The target is the HicB-like antitoxin of toxin-antitoxin system domain-containing protein.

Target sequence: MCYTPPTGLAMTYYTFEIVVEKEAEDEGYMAYSPTLPGCFSNGKTIEAAKRNIREAIQQHLQSLLATGQSIPQNEKLVHVEELTVAVP

Starting nanobody, numbered sequentially along the chain: QVQLQESGGGLVQAGGSLRLSCAASGRTSSILVMAWFRQTPGKEREFVAAIKLRDNETLYADSVKGRLTISRGNAKNTVSLQMNVLKPDDTAVYYCAAYSRDSEPGKYYWGQGTQVTVSS

Folding the sequences together gives this model.
């Protein structure tokens, strides 16, 4: 009896809102998730802060799954952006 | 490089109130967030509340909104957790935490914890 493990592992995907803020005293950024509270990260660039918050969230989710705890489910969030408007 | 000291834990009757304090020392200029977590035996530490030191904005776990309040303390680099209408389910060790610019993603400096016990 032989079997071959699947080569394309199925992944479960979770989606969370994140916020990235510029820090006033340095030129770095802090990131966190309003929809998964308790995860924080930072980076020198927005891209670094985004990568770092992804890592923090992944580690937290792995811990929740390992202990059988539920993962927060949130409303759909499709798009958020800043819009700059000039007014005379 | 950051040290945290909690105080204010103890025994309180259900419906009562308690105020926890945490003072940070060491490289406090690099702290971005101060937070409270709590833990019961056999479970992961549960996020309770955080305050961002830049603008004093706060975040709360859904389970504690309206009953627990994090705020800056009177002394520099101090935060408090005001705990009202306490329930037996709030019994836990409460840990102060600091997220610093030099922290790994999602990792904190931790205090030693203070026990809160809510009796019925």
């Amino acid at each position: 009896m032989c079997y071959t493990p699947p080569t394309g592992l199925a992944m479960t995907y979770y989606t969370f809102e994140i916020v990235v803020e510029k820090e006033a005293e340095d030129e770095g950024y802090m990131a966190y998730s309003p929809t998964l509270p308790g995860c924080f990260s930072n980076g020198k660039t927005i891209e670094a802060a985004k990568r770092n918050i992804r890592e923090a969230i992944q580690q937290h989710l792995q811990s929740l799954l390992a202990t059988g705890q539920s993962i927060p489910q949130n409303e759909k969030l499709v798009h958020v952006e800043e819009l700059t408007v000039a007014v005379p | 490089q950051v040290q945290l000291q909690e105080s204010g834990g103890g025994l309180v009757q259900a419906g009562g109130s308690l105020r926890l304090s945490c003072a940070a020392s060491g490289r406090t200029s690099s702290i971005l967030v101060m937070a409270w977590f709590r833990q019961t035996p056999g479970k992961e530490r549960e996020f309770v509340a955080a305050i961002k030191l830049r603008d004093n904005e706060t975040l709360y776990a859904d389970s504690v909104k309206g009953r627990l309040t994090i705020s800056r303390g009177n002394a520099k680099n101090t935060v408090s957790l005001q705990m009202n209408v306490l329930k037996p389910d709030d019994t836990a060790v409460y840990y102060c935490a600091a997220y610093s610019r030099d922290s790994e993603p999602g990792k904190y400096y931790w205090g030693q914890g203070t026990q809160v016990t809510v009796s019925s």

Every structure and every change in binding described here comes from computation, and none has been confirmed by measurement.

Does the nanobody bind better with R101N and P105L, both in CDR3? No, it is predicted to bind far worse. Asn101 hydrogen-bonds to target Glu23 and Asp26 but gives up the backbone bond Arg101 made to target Asn42. Pro105 rested against the target's helical Asn52 and Glu55, while leucine keeps only Asn52 and may leave the loop less rigid.

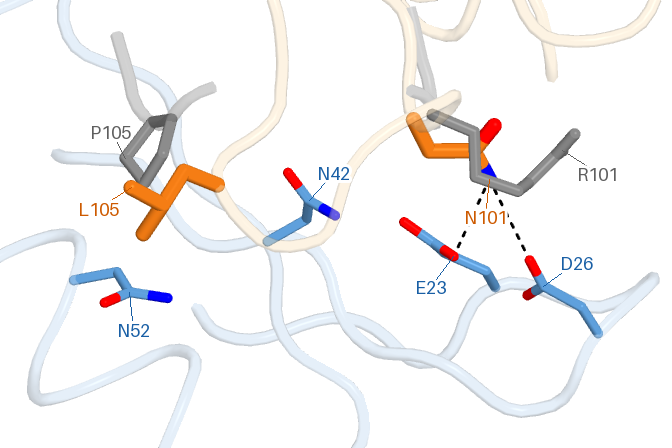
P105L and R101N near target Glu23, Asp26, Asn42 and Asn52, with the old binder laid onto the new pose, old side chains gray, new ones orange and target residues blue. Each close-up shows one of several predicted models, with close polar atoms joined by dashes; the text goes by what most predictions agree on, which may be fewer bonds.

Do L32N in CDR1 and S100V in CDR3 damage the starting design's binding? They do; predicted binding suffers. Leu32 lay against target Glu23, Met30 and Asn42, whereas asparagine hydrogen-bonds to Glu23, keeps Met30 and loses Asn42. Ser100 only grazed the target, and valine makes no lasting contact. The binder's Gly106 also loses its backbone bond to target Phe40, suggesting a shifted CDR3.

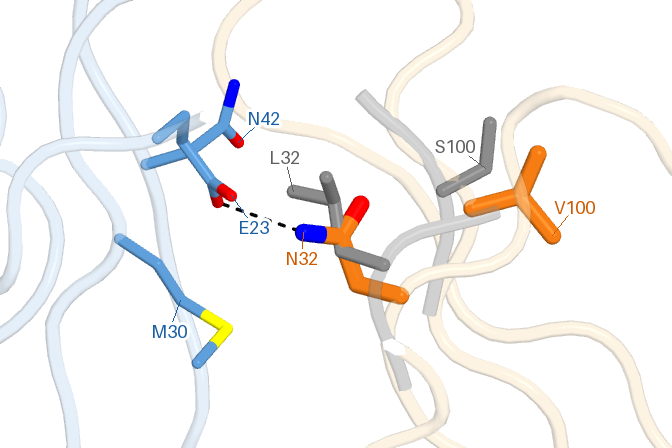
L32N and S100V beside target Glu23, Met30 and Asn42.

What would you expect from L32M with the CDR3 edit K107F? Expect much weaker binding than at the start, probably. Met32 keeps target Glu23 and Met30 but loses Asn42. Phe107 trades lysine's hydrogen bond to target Gln59 for packing against Gly38 and Phe40, and the binder's Arg54 loses its salt bridge to target Glu23. The added hydrophobic contact apparently cannot compensate.

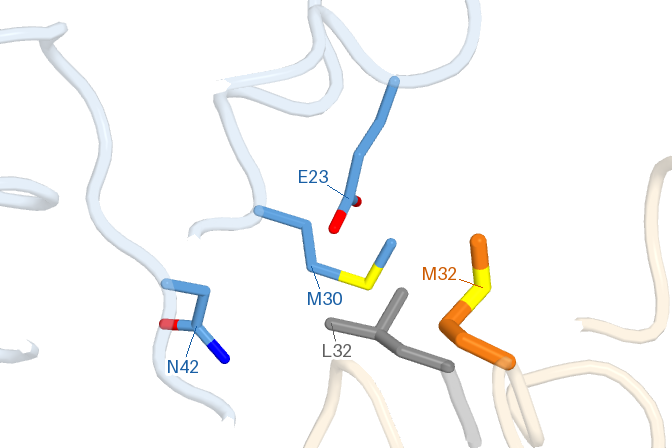
L32M beside target Glu23, Met30 and Asn42.

Is binding better with L59V in CDR2 and Y99H in CDR3? Yes, the prediction is better, and both edits carry forward as the best design so far. Valine contacts target Pro37 where leucine met Tyr32 and Phe40. His99, like tyrosine, lies against target Phe40 and hydrogen-bonds to Asn42, though it drops the contact with Ser41 and the bond to Asn42's backbone. The smaller residues may let CDR3 settle closer, since the binder's Ser100 and Gly106 gain backbone bonds to target Asn42 and Ser41, respectively.

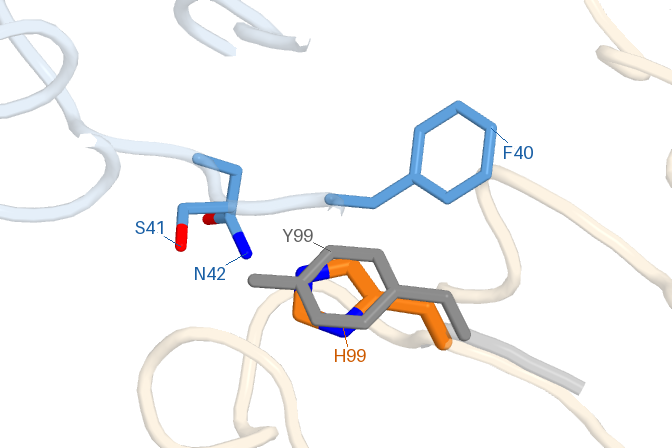
Y99H beside target Phe40, Ser41 and Asn42.

Do E57L in CDR2 and H99F harm this new design? They do; computed binding suffers badly. Leu57 removes a negative charge near target Glu21 but finds no stable contact. Phe99 covers target Phe40, Ser41 and Asn42, yet its ring cannot make histidine's hydrogen bond to Asn42, and the binder's Ser100 loses its bond there too.

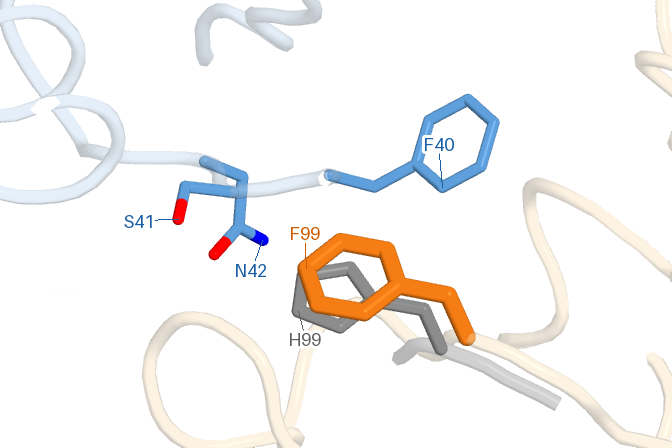
H99F against target Phe40, Ser41 and Asn42.

What would happen if H99F came with the CDR2 edit R54S instead? Expect binding far weaker than in the best design so far. Arg54 formed a salt bridge with target Glu21, bonded to the backbone of Lys22 and leaned on Glu23, and the short serine holds none of these. Phe99 again replaces a hydrogen bond to target Asn42 with packing.

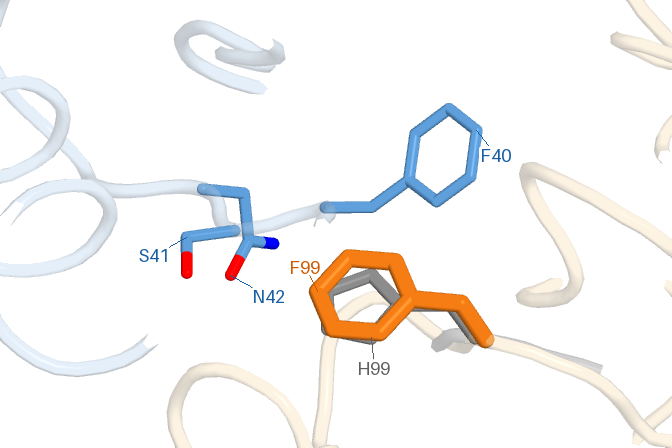
H99F with target Phe40, Ser41 and Asn42.

Does the candidate with R101K and G106L in CDR3 bind better? No, far worse in the prediction. Arg101, which in the best design so far forms a salt bridge with target Glu27, becomes a lysine that merely brushes Asn42. Leu106 reaches the target's helical Glu55, Ala56 and Gln59 but loses glycine's backbone bonds to Phe40 and Ser41. A side chain here probably pushes the loop away.

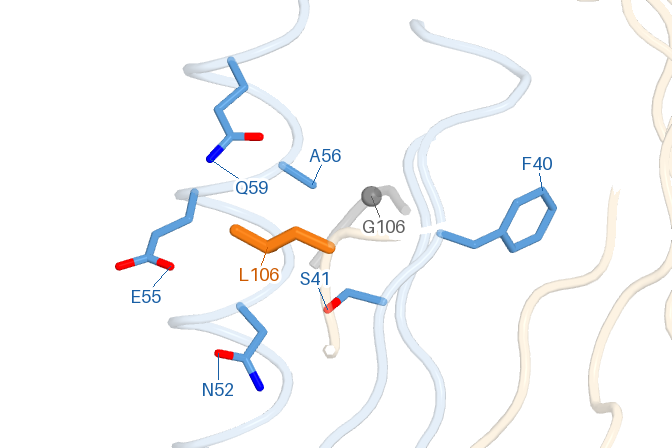
G106L among target Phe40, Ser41, Asn52, Glu55, Ala56 and Gln59.

Is binding damaged by R101P and P105T? It is, severely, in the model. The edits remove arginine's salt bridge to target Glu27 and the proline that sat against target Asn52, Glu55 and Ala56. No reliable pose emerges, so the new contacts are unknown, though relocating a proline could reshape CDR3.

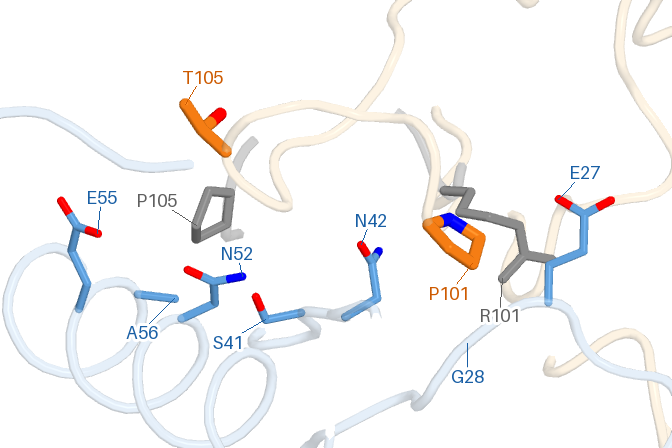
R101P and P105T with target Glu27, Gly28, Ser41, Asn42, Asn52, Glu55 and Ala56.

What should we expect from R54S with E57K? Weaker binding than in the best design so far is likely. Lys57 turns a repulsion with target Glu21 into a salt bridge. Ser54, however, replaces arginine's hold on target Glu21, Lys22 and Glu23 with a hydrogen bond to Glu23, and the binder's Lys52 loses its bond to target Tyr32. A favorable charge swap need not improve the whole interface.

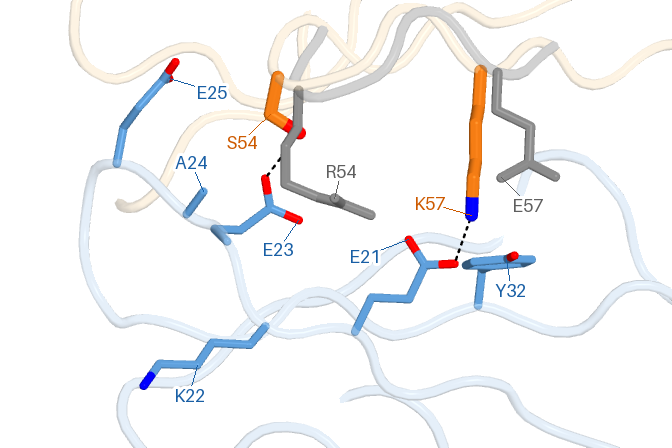
R54S and E57K beside target Glu21 through Glu25 and Tyr32.

Do V33F in CDR1 and K52V in CDR2 improve binding? No, predicted binding is far worse. Val33 fitted against target Met30 and Phe40, while Lys52 paired with Glu21, touched Met30 and hydrogen-bonded to Tyr32. The candidate cannot be placed with confidence, but phenylalanine may crowd its site, and valine cannot supply lysine's polar bonds.

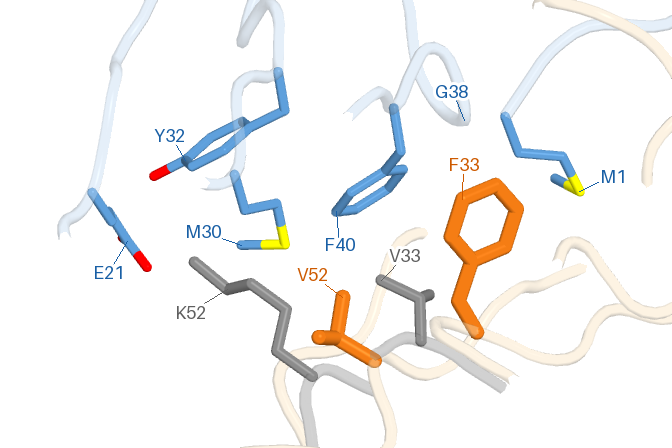
K52V and V33F with target Met1, Glu21, Met30, Tyr32, Gly38 and Phe40.

Do L32V and P105S hurt binding? They do; the computed loss is large. Leu32 contacted target Glu23 and Asn42, and Pro105 lay on the target helix. Both replacements offer less nonpolar surface, a possible cause that the uncertain pose leaves unconfirmed.

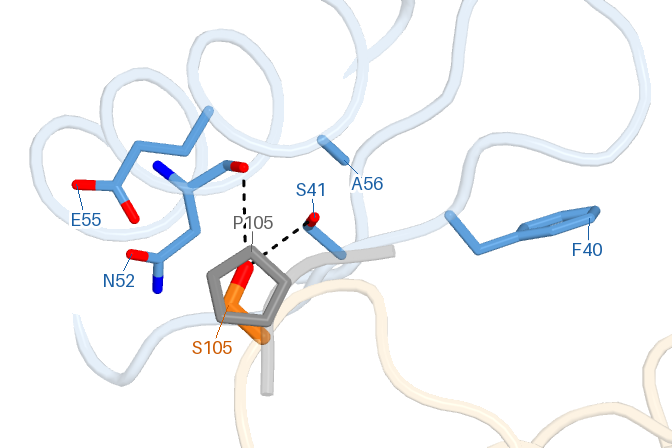
P105S near target Phe40, Ser41, Asn52, Glu55 and Ala56.

What would you predict for H99S and S100K? Much weaker binding, probably. Both original residues hydrogen-bonded to target Asn42, and histidine also lay against Phe40. No dependable pose is found, though serine may be too short to do the ring's work.

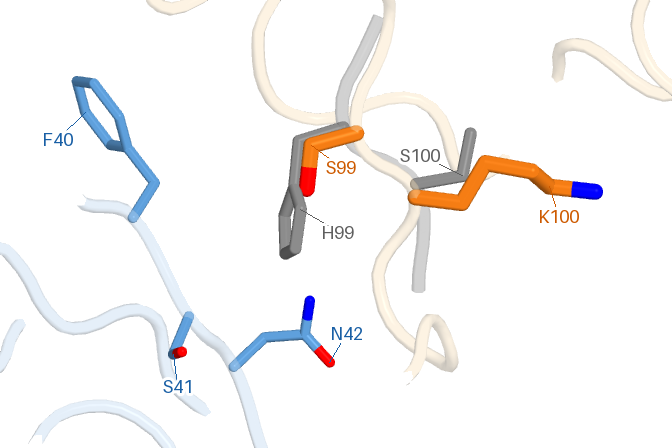
H99S and S100K beside target Phe40, Ser41 and Asn42.

Is binding stronger with S103A and Y108I in CDR3? No, it is modelled as far weaker, with no trustworthy pose. Ser103 hardly met target Asn42, whereas Tyr108 hydrogen-bonded to the backbone of target Gly38. Isoleucine has no hydroxyl, which makes it the likelier suspect.

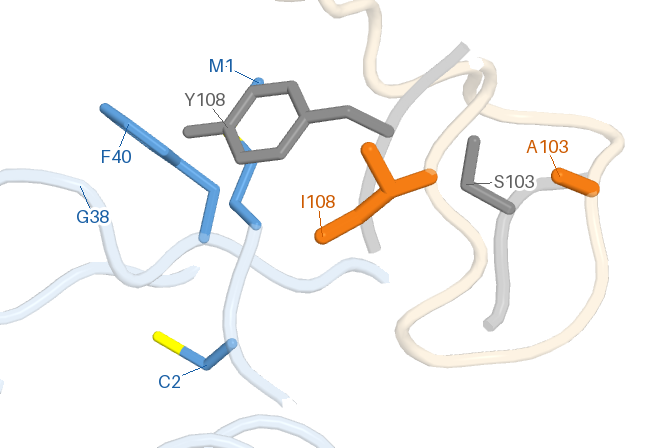
Y108I and S103A with target Met1, Cys2, Gly38 and Phe40.

Do S100G and R101K impair binding? They do; predicted binding falls. Gly100 keeps the backbone bond to target Asn42 and Lys101 keeps the salt bridge to Glu27. Arginine's packing against Glu27 is lost, as is the contact between binder Pro105 and target Ala56, so fit may matter alongside charge.

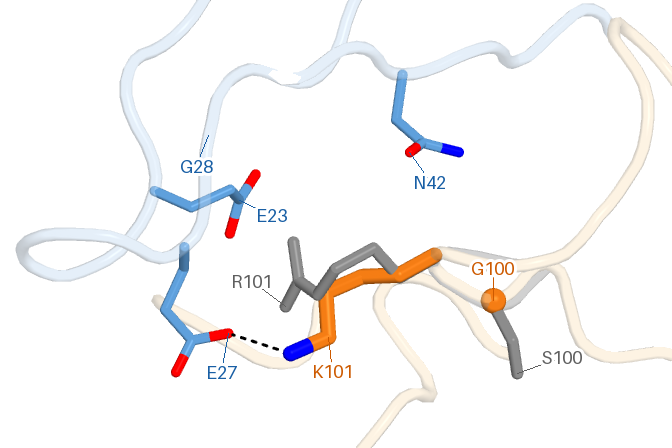
R101K and S100G near target Glu23, Glu27, Gly28 and Asn42.

What would L32D and R101Y do? Expect far weaker binding. Aspartate brings a negative charge where leucine touched target Glu23, and tyrosine removes the positive partner of target Glu27. Both look ill suited to this acidic loop, although the pose is too uncertain to confirm it.

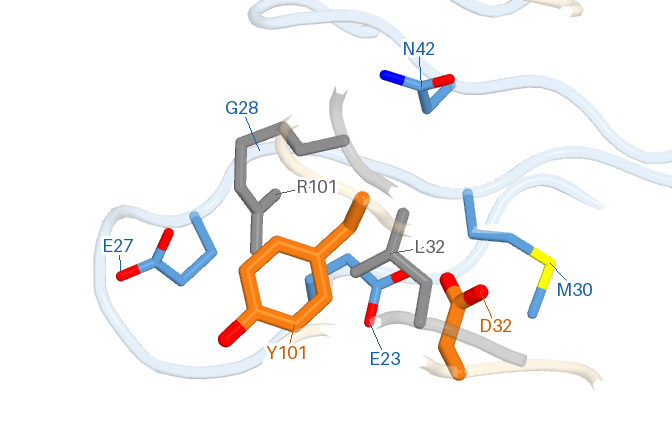
R101Y and L32D with target Glu23, Glu27, Gly28, Met30 and Asn42.

Does the binder do better with S29D in CDR1 and H99F? No, the prediction is far worse. Neither serine nor aspartate at 29 holds on to the target, while Phe99 again costs the hydrogen bonds from binder positions 99 and 100 to target Asn42. Every candidate with H99F has fallen sharply, which points to that edit, though it never comes alone.

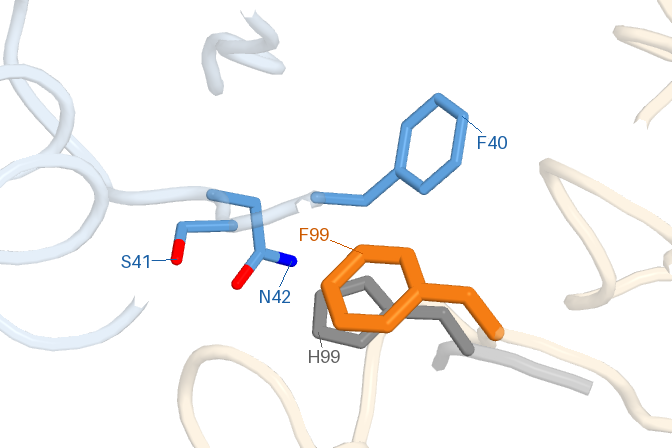
H99F next to target Phe40, Ser41 and Asn42.

Do E57T and Y108L weaken binding? They do, greatly, by computation. Thr57 removes the repulsion with target Glu21 but gains no firm contact. Leu108 only skims target Phe40 and loses tyrosine's bond to the Gly38 backbone, a loss the charge relief seemingly cannot offset.

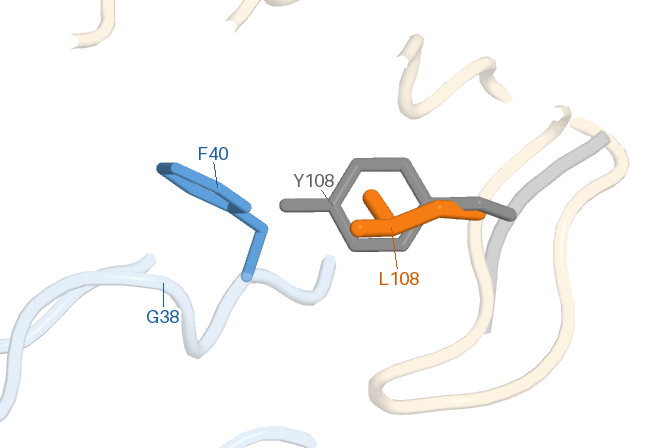
Y108L beside target Gly38 and Phe40.

What would you expect of V33L and Y108V? Binding is likely to be much weaker. Leucine enlarges a side chain that already met target Met30 and Phe40, and Val108 cannot bond to Gly38 as tyrosine did. Without a credible pose, the contacts cannot tell us which matters more.

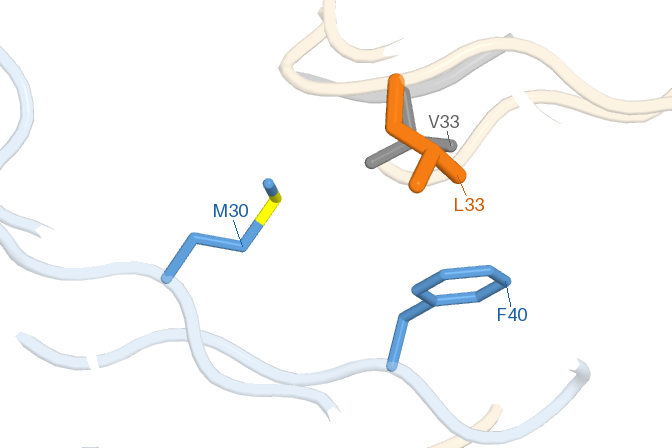
V33L beside target Met30 and Phe40.

Does the binder bind better with R54Y and D55H in CDR2? Yes, predicted binding improves, and both edits are kept. Tyr54 gives up arginine's salt bridge to target Glu21 and lies against Glu23 and Ala24. His55 replaces an aspartate whose charge opposed Glu21, packs against that residue and takes over the bond to the target's Lys22 backbone. Less repulsion and a good fit for the rings may together explain the gain.

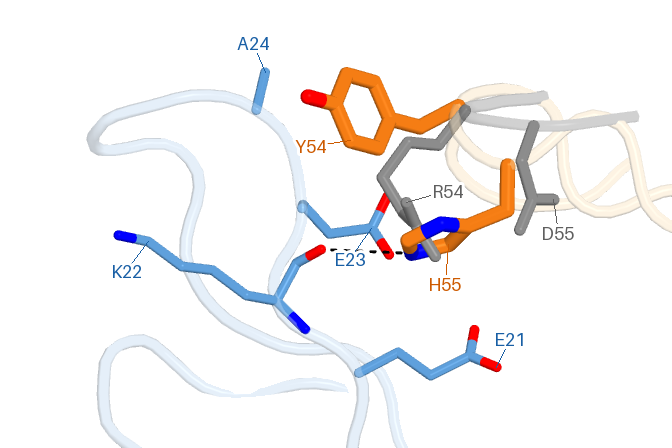
R54Y and D55H beside target Glu21, Lys22, Glu23 and Ala24.

The best design overall carries R54Y, D55H, L59V and Y99H. It is predicted to bind better than the start, with moderate confidence in its interface.

Final sequence: QVQLQESGGGLVQAGGSLRLSCAASGRTSSILVMAWFRQTPGKEREFVAAIKLYHNETVYADSVKGRLTISRGNAKNTVSLQMNVLKPDDTAVYYCAAHSRDSEPGKYYWGQGTQVTVSS

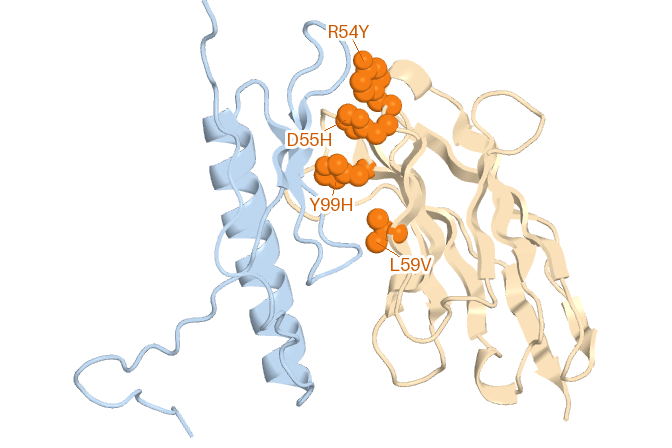
The final complex, with the target pale blue, the binder pale orange and side chains that differ from the start as orange spheres.

What does this target want from a binder? Since the edits came in pairs, each preference is an inference. Around target Phe40, Ser41 and Asn42, the predictions favor a hydrogen-bonding ring at binder position 99, with histidine in the best design, and Ser100 and Gly106 for backbone bonds. They favor binder Val33 against target Met30 and Phe40, Val59 against Pro37, Pro105 on the helix and Tyr108 bonded to Gly38. Along the target's acidic stretch, they favor binder Lys52 and Arg101 paired with Glu21 and Glu27, Leu32 against Glu23, and the rings of Tyr54 and His55 together.

The predictions argue against phenylalanine at binder position 99, bulk at 33 or 106, aliphatic side chains at 108 and serine at 54. They also discourage giving up hydrogen bonds to the target's Gly38 to Asn42 segment for hydrophobic contact alone.